The surface that the binder covers is a patchwork of helices, loops and short stretches of strand, with both hydrophobic and charged side chains. It belongs to a Knr4/Smi1-like domain-containing protein from Oxalobacteraceae, and the binder is a 64-residue minibinder.

Target sequence: MKLLSIEKIQAGLDKEFFPLEPMLSGYRIIRKILPEDKVAKTEATLGVKFPNEFRTIISEFDFGMLTIGPIVFCAKGDYIQELIDLNTSVCWWREGQRPENMIMIGNSDPFTILLDVNSGCVFAMDPEVGWEKSKIIAGNFLDFFRGIGTAMLMRNEIDDRRGLAQGIFENVKSEDLEFWSQLAQ

Starting binder sequence: MRRHLRAVQRELDAAGSASFVDSPRGRIIARTPEGEYLLILLEPLDPDARRVRITVIELPRRDQ

Structure prediction before any mutation:
Amino acid sequence: MKLLSIEKIQAGLDKEFFPLEPMLSGYRIIRKILPEDKVAKTEATLGVKFPNEFRTIISEFDFGMLTIGPIVFCAKGDYIQELIDLNTSVCWWREGQRPENMIMIGNSDPFTILLDVNSGCVFAMDPEVGWEKSKIIAGNFLDFFRGIGTAMLMRNEIDDRRGLAQGIFENVKSEDLEFWSQLAQ
Amino acid sequence: MRRHLRAVQRELDAAGSASFVDSPRGRIIARTPEGEYLLILLEPLDPDARRVRITVIELPRRDQ
């Protein structure tokens, strides 16, 4: 099986959720350009350099109000401020200094979604276990983003949801099949 | 609040409805086997959310 393109995911989410607006908002991918100086300032504040895939996608689409299934990037209107808050005020690492290469980029009950800015890998952290034993859920943010969109759109279209989860797991080079199985369920 | 959301989601799954939890907003969006969309709101009745009020709203679709 093949991951949906961002364009197909956007079209599918529009078809599903646009008719439910304005009662439901924040469930579609909406184009919005984020100024380069805000991105650079955020990187400086957090002491990181965003991987190109992450930087590109958050600069082209409105992450300030974006939820894809259970994956919440932000619901407050300002993803830049959310990123700062999640990685300065919310101590997902518990004590000491935040691991220098890791940032929290979203939340998916019960998991904290982390990005390794050096490797580009995306992780699901179980708060009960901690970040050090987190499992890779995708090899990069683009594959993660396409993976969650594919899961949410295709789970209603096929009978074999286990096969869907397996296919996404393989395509995104995940180490955590259960994450994708729960998402596609 | 999280436990209540997951418990409701499990009941929806048992009934054949696909759902996802929007935890920051305290709600579940579900699609029934008949293709209807439900918005399920959980409101805490206690400070510790031991009890919750569950409101189920069928979402109207703008068919154009």
């Amino acid at each position: 099986m093949k991951l949906l393109s961002i364009e197909k995911i956007q079209a599918g989410l529009d078809k599903e959720f646009f008719p439910l607006e304005p009662m439901l908002s924040g469930y579609r991918i909406i184009r919005k350009i984020l100024p380069e100086d805000k991105v650079a300032k955020t990187e400086a504040t957090l002491g990181v350099k965003f991987p190109n895939e992450f930087r590109t996608i958050i600069s082209e689409f409105d992450f300030g109000m974006l939820t894809i299934g259970p994956i919440v990037f932000c619901a407050k209107g300002d993803y830049i401020q959310e990123l700062i808050d999640l990685n300065t005020s919310v101590c997902w690492w518990r004590e000491g200094q935040r691991p220098e290469n890791m940032i929290m980029i979203g939340n998916s009950d019960p998991f904290t979604i982390l990005l390794d800015v050096n490797s580009g890998c995306v992780f699901a952290m179980d708060p009960e276990v901690g970040w050090e034993k987190s499992k890779i859920i995708a090899g990069n943010f683009l594959d993660f983003f396409r993976g969650i969109g594919t899961a949410m759109l295709m789970r209603n279209e096929i009978d074999d949801r286990r096969g869907l989860a397996q296919g996404i797991f393989e395509n995104v080079k995940s180490e955590d099949l259960e994450f994708w199985s729960q998402l596609a369920q | 609040m999280r436990r209540h959301l997951r418990a409701v989601q499990r009941e929806l799954d048992a009934a054949g409805s696909a759902s996802f939890v929007d935890s920051p907003r305290g709600r579940i969006i579900a699609r029934t086997p008949e293709g209807e969309y439900l918005l399920i709101l959980l409101e805490p009745l206690d400070p510790d959310a031991r009890r919750v009020r569950i409101t189920v709203i069928e979402l109207p679709r703008r068919d154009q």

Every structure here is predicted, and every verdict on binding is computed from those structures rather than measured. Each candidate carries substitutions in the binder and is compared with the working design, the best so far, which is initially the starting sequence.

What happens with R27N, which shortens a second-strand arginine that hydrogen bonds to the target's Y27? Computed binding stays about level, and the substitution is not kept. Asparagine makes no steady target contact, while the binder's F20 now also touches the target's P70. The arginine's hydrogen bond appears dispensable in this setting.

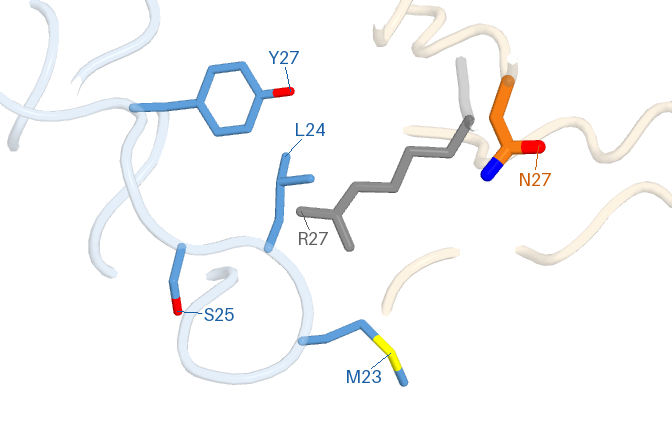
R27N beside target residues M23, L24, S25 and Y27, with the old side chain gray, the new one orange and the target's residues blue. In every panel, a dashed line is a polar contact in that particular model; the text follows the consensus of the predictions, so the two can differ.

S19, in the first strand, hydrogen bonds through the backbone to the target's R155. How does S19Y fare? This candidate is predicted to bind worse and is set aside. The backbone bond survives, so the contacts do not explain the drop. The large ring gains no contact of its own and may be awkward to accommodate here.

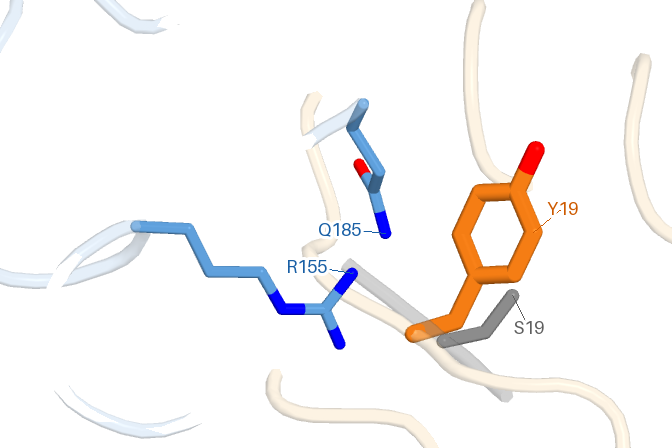
S19Y with target residues R155 and Q185.

What does I29E do, given that this second-strand isoleucine rests against the target's L24 and Y27? Predicted affinity is far lower, and the model can no longer place the binder reliably. The likely reason is that burying a carboxylate against leucine and an aromatic ring strips it of water with little in return. I29 stays.

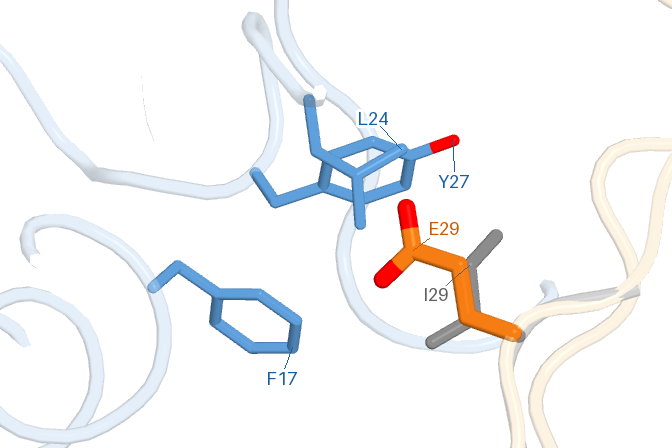
I29E overlaid on the working design's pose, with target residues F17, L24 and Y27.

D22 in the first strand also hydrogen bonds to the target's Y27. What follows from D22G? Computed binding goes down sharply, with no dependable docked arrangement, so the aspartate remains. Glycine cannot offer a side-chain hydrogen bond, and its flexibility may loosen the strand as well. Either could account for the result.

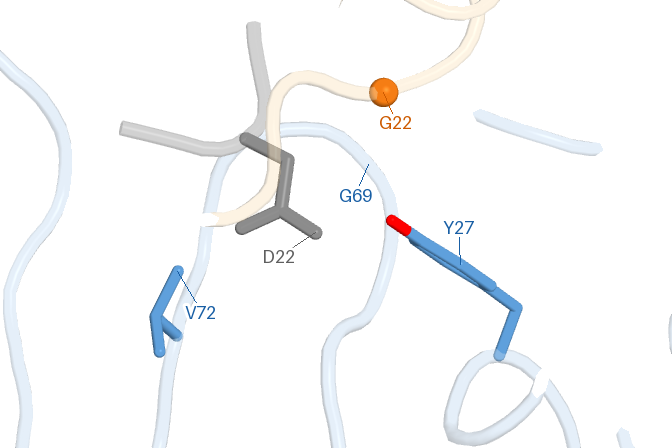
D22G overlaid on the working design's pose, with target residues Y27, G69 and V72.

The ring of F20, in the same strand, nestles among the target's F17, Y27, G69 and M152. What is the effect of F20N? It is expected to hurt badly and is discarded. The binder's position becomes uncertain, probably because a small polar amide cannot replace a broad hydrophobic face in this largely nonpolar spot.

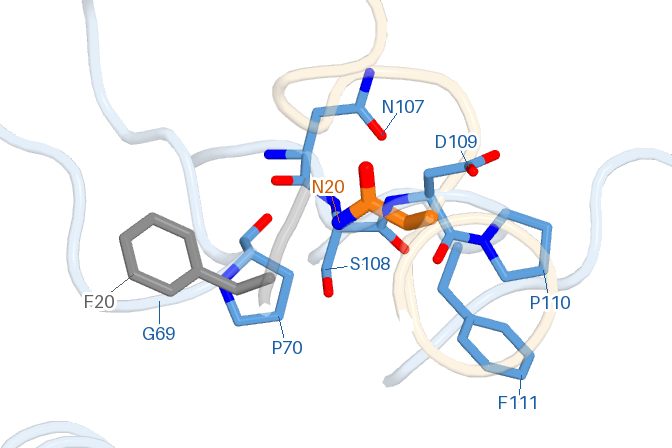
F20N overlaid on the working design's pose, with target residues including G69, P70 and D109.

How about F20L together with V21I, replacing that same ring and a neighboring valine that only grazes the target's G69 and P70? The pair is predicted to bind far worse, yields no trustworthy complex and is dropped. Leucine may be too small or the wrong shape to stand in for an aromatic ring, though V21I could share the blame.

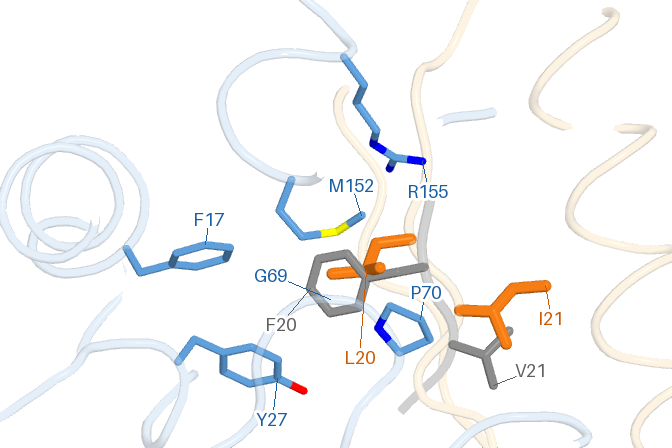
F20L and V21I with target residues F17, Y27, G69, P70, M152 and R155.

R2, in the binder's first helix, forms a salt bridge with the target's D109. Where does R2S lead? Predicted affinity is essentially unchanged, and the working design stands. Serine hydrogen bonds to D109 instead, suggesting that a neutral polar partner serves about as well here as a positive charge.

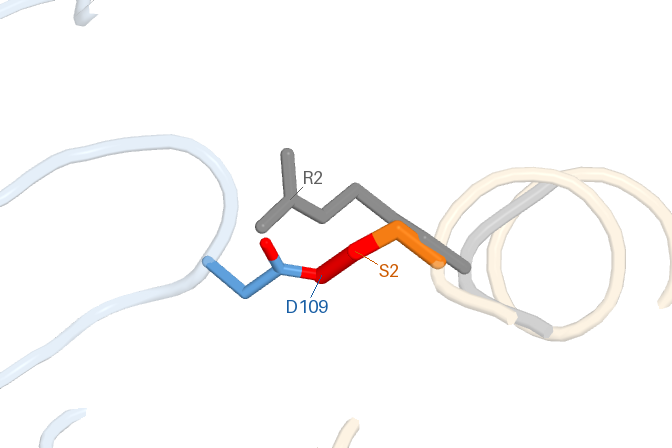
R2S with target residue D109.

What comes of F20W, which swaps the phenylalanine lying against the target's F17, Y27, G69 and M152 for tryptophan? Computed binding goes up, and this candidate becomes the working design. W20 contacts the target's G69, P70 and M152. Elsewhere, the binder's R6 forms a salt bridge with the target's D109 and its V21 leans on that same aspartate, while S19 loses its backbone bond. The larger aromatic surface plausibly suits a site where asparagine does poorly, although the surrounding adjustments may contribute.

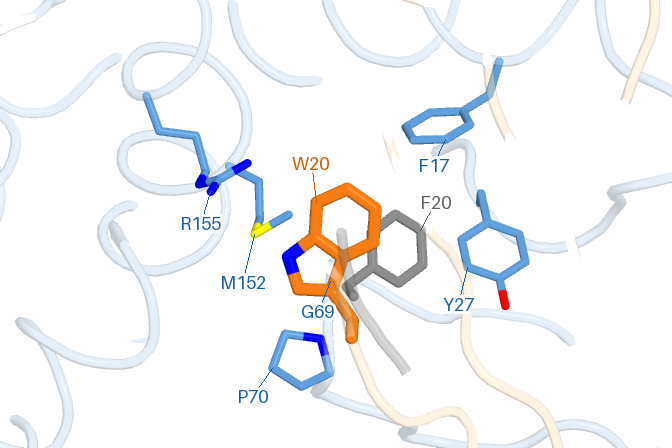
F20W with target residues F17, Y27, G69, P70, M152 and R155.

In the loop near the binder's C-terminus, R61 lies against the target's P19 and hydrogen bonds to the backbone of its K15 and E16. How does R61F compare? It is predicted to bind about as well and is not adopted. Phenylalanine keeps the P19 contact without the hydrogen bonds, and the binder shifts. Its D13 gains a salt bridge with the target's R161, while R6 parts from the target's D109 and W20 from G69 and P70. Gains and losses seem to cancel.

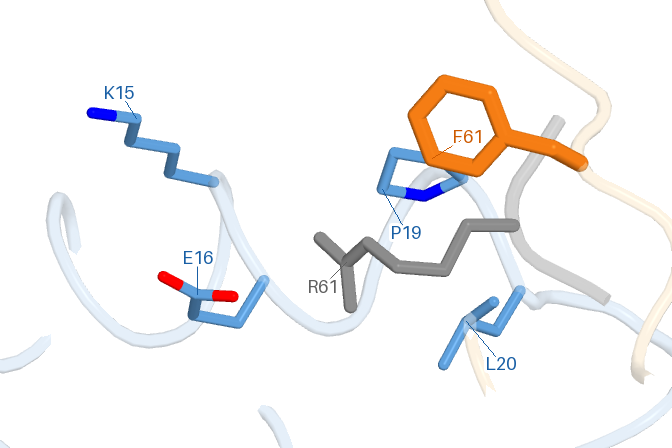
R61F with target residues K15, E16, P19 and L20.

What if R27M replaces the arginine that still hydrogen bonds to the target's Y27? Predicted affinity is lower, so R27 stays. Methionine merely brushes the target's L24. W20 picks up the target's F17 and Y27, but the binder's R2, R6 and V21 all let go of D109. Since asparagine gives up the Y27 bond without penalty in the earlier design, these wider changes may matter more than that bond.

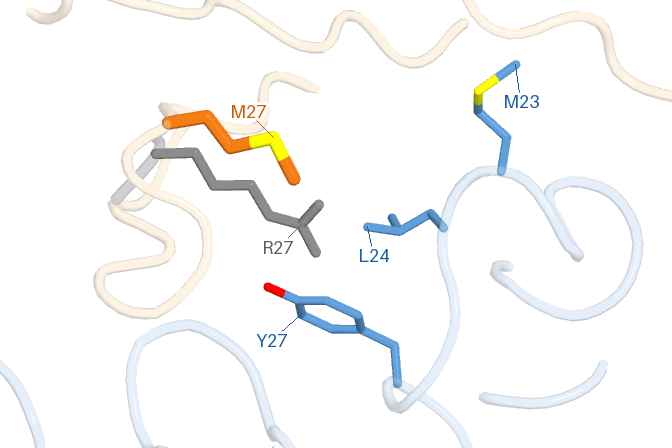
R27M with target residues M23, L24 and Y27.

D13 in the first helix has no steady target contact, and D63 in the terminal loop touches the target's P19. What do D13E and D63P do together? They are expected to help, and both enter the working design. Neither new residue holds a steady contact with the target in this model, so the contacts leave the gain unexplained. Glutamate generally suits a helix better than aspartate, and proline stiffens a loop, but neither can be credited alone.

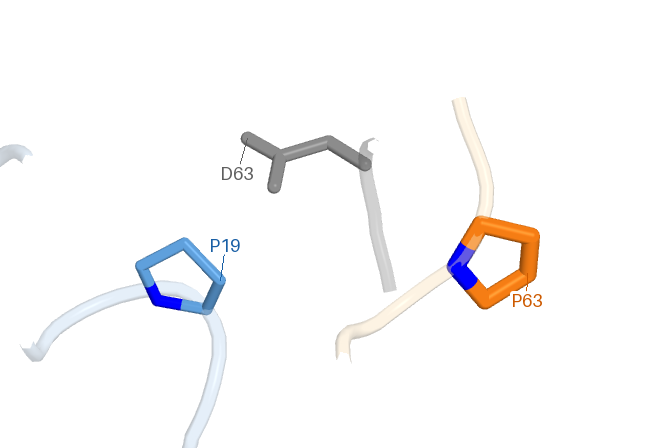
D63P with target residue P19.

V21 now rests on the target's D109, while R31 in the second strand forms a salt bridge with the target's E16 and touches N156. What is the result of V21N with R31K? Computed binding goes down steeply, no convincing placement emerges, and both are rejected. Asparagine is less suited to a strand than valine, and lysine keeps the charge but lacks arginine's reach and flat hydrogen-bonding group. Either or both may be responsible.

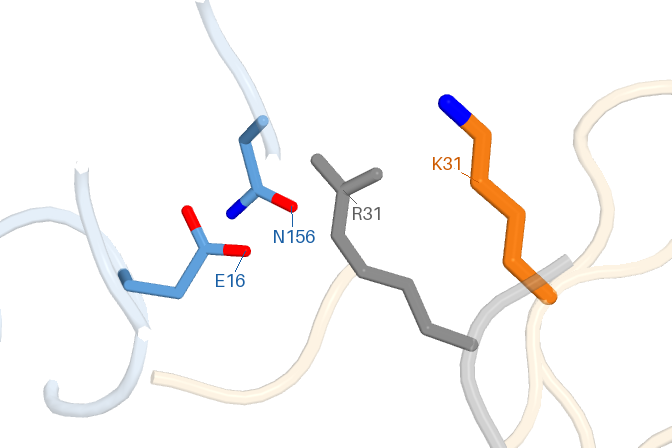
R31K overlaid on the working design's pose, with target residues E16 and N156.

At this stage S19 has no steady contact with the target. What does S19V bring? The candidate is predicted to bind better and takes over as the working design. The binder shifts, and V19 makes backbone hydrogen bonds with the target's R155 and N156. The binder's R6 and Q9 reach the target backbone at Q182 and Q185, respectively, while R6 leaves D109 and W20 leaves G69 and P70. Compact, branched valine may steady the strand for backbone bonding without the bulk of tyrosine.

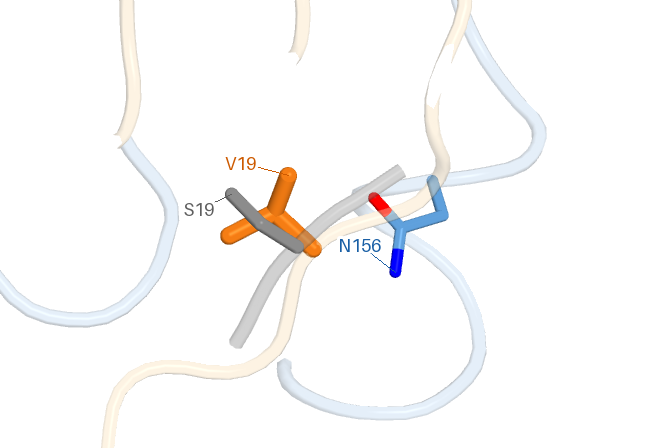
S19V with target residue N156, the old binder overlaid on the new pose.

S23, in the loop after the first strand, only skims the target's P70 and D109. How does S23V turn out? It is expected to hurt, and serine is retained. Valine sits more closely against both residues, but the binder's R2 loses its packing against D109, and its L39 loses the target's L24. A snugger local fit may come at the cost of contacts elsewhere.

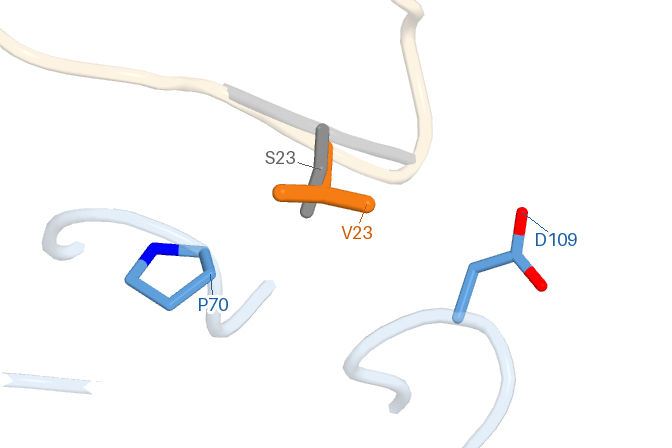
S23V with target residues P70 and D109.

What about R6W, at the helix arginine that hydrogen bonds to the backbone of the target's Q182 and lies along Q185? Computed binding hardly moves, and the substitution is left out. Tryptophan makes only glancing contact with Q185, which suggests that the arginine's interactions at this edge contribute little.

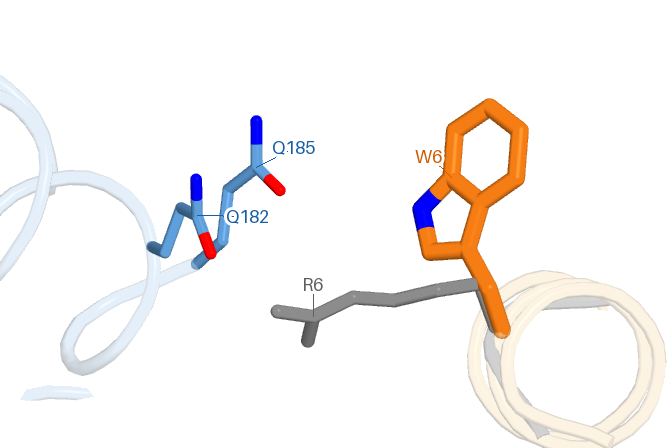
R6W with target residues Q182 and Q185.

In the current pose, V21 just grazes the target's G69 and P70. What does V21L change? Predicted affinity is about the same, so valine stays. Leucine touches those residues just as lightly, and the binder's L59 gains contact with the target's L24. A slightly larger hydrophobic side chain seems tolerated here without adding useful packing.

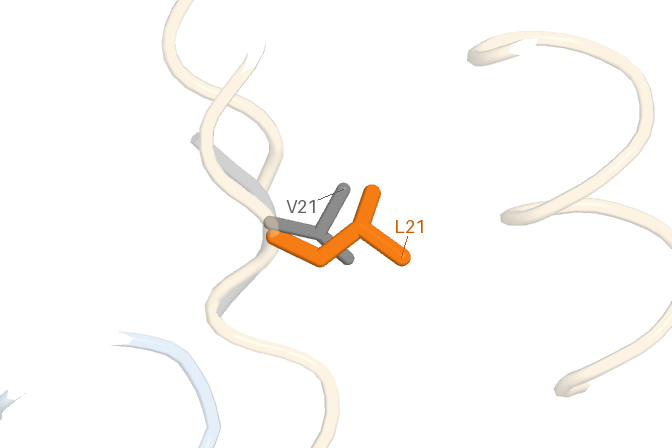
V21L, with no target residue close enough to be drawn.

The best design overall carries D13E, S19V, F20W and D63P. It is predicted to bind far better than the starting design, with a confidently modelled interface.

Final binder sequence: MRRHLRAVQRELEAAGSAVWVDSPRGRIIARTPEGEYLLILLEPLDPDARRVRITVIELPRRPQ

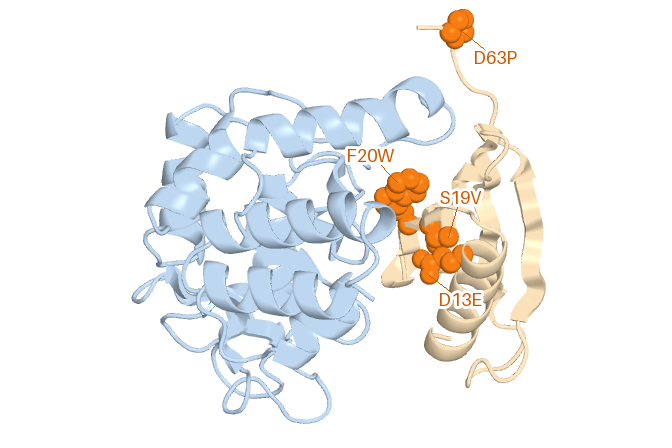
The whole final complex, with the target pale blue, the binder pale orange and the side chains that differ from the start as orange spheres.

For this target, the predictions favor a large aromatic residue at binder position 20, where tryptophan ends up against the target's E16 and F17 and hydrogen bonds to the backbone of M152. They also favor a hydrophobic residue at 29, facing the target's F17, L24 and Y27, an aspartate at 22 to bond with Y27, and a compact valine at 19, with backbone bonds to R155 and N156.

Around this core, the binder's R31 pairs with the target's E16, and in the final model its E13 forms salt bridges with R155 and R161, although neither residue is tested alone. Binder positions 2, 6 and 61 each accept a very different side chain with little change in computed binding, and 21 accepts leucine.

The predictions argue against a small polar residue at binder position 20, a negative charge at 29, glycine at 22, tyrosine at 19, valine at 23 and methionine at 27, as well as the pairs F20L with V21I and V21N with R31K.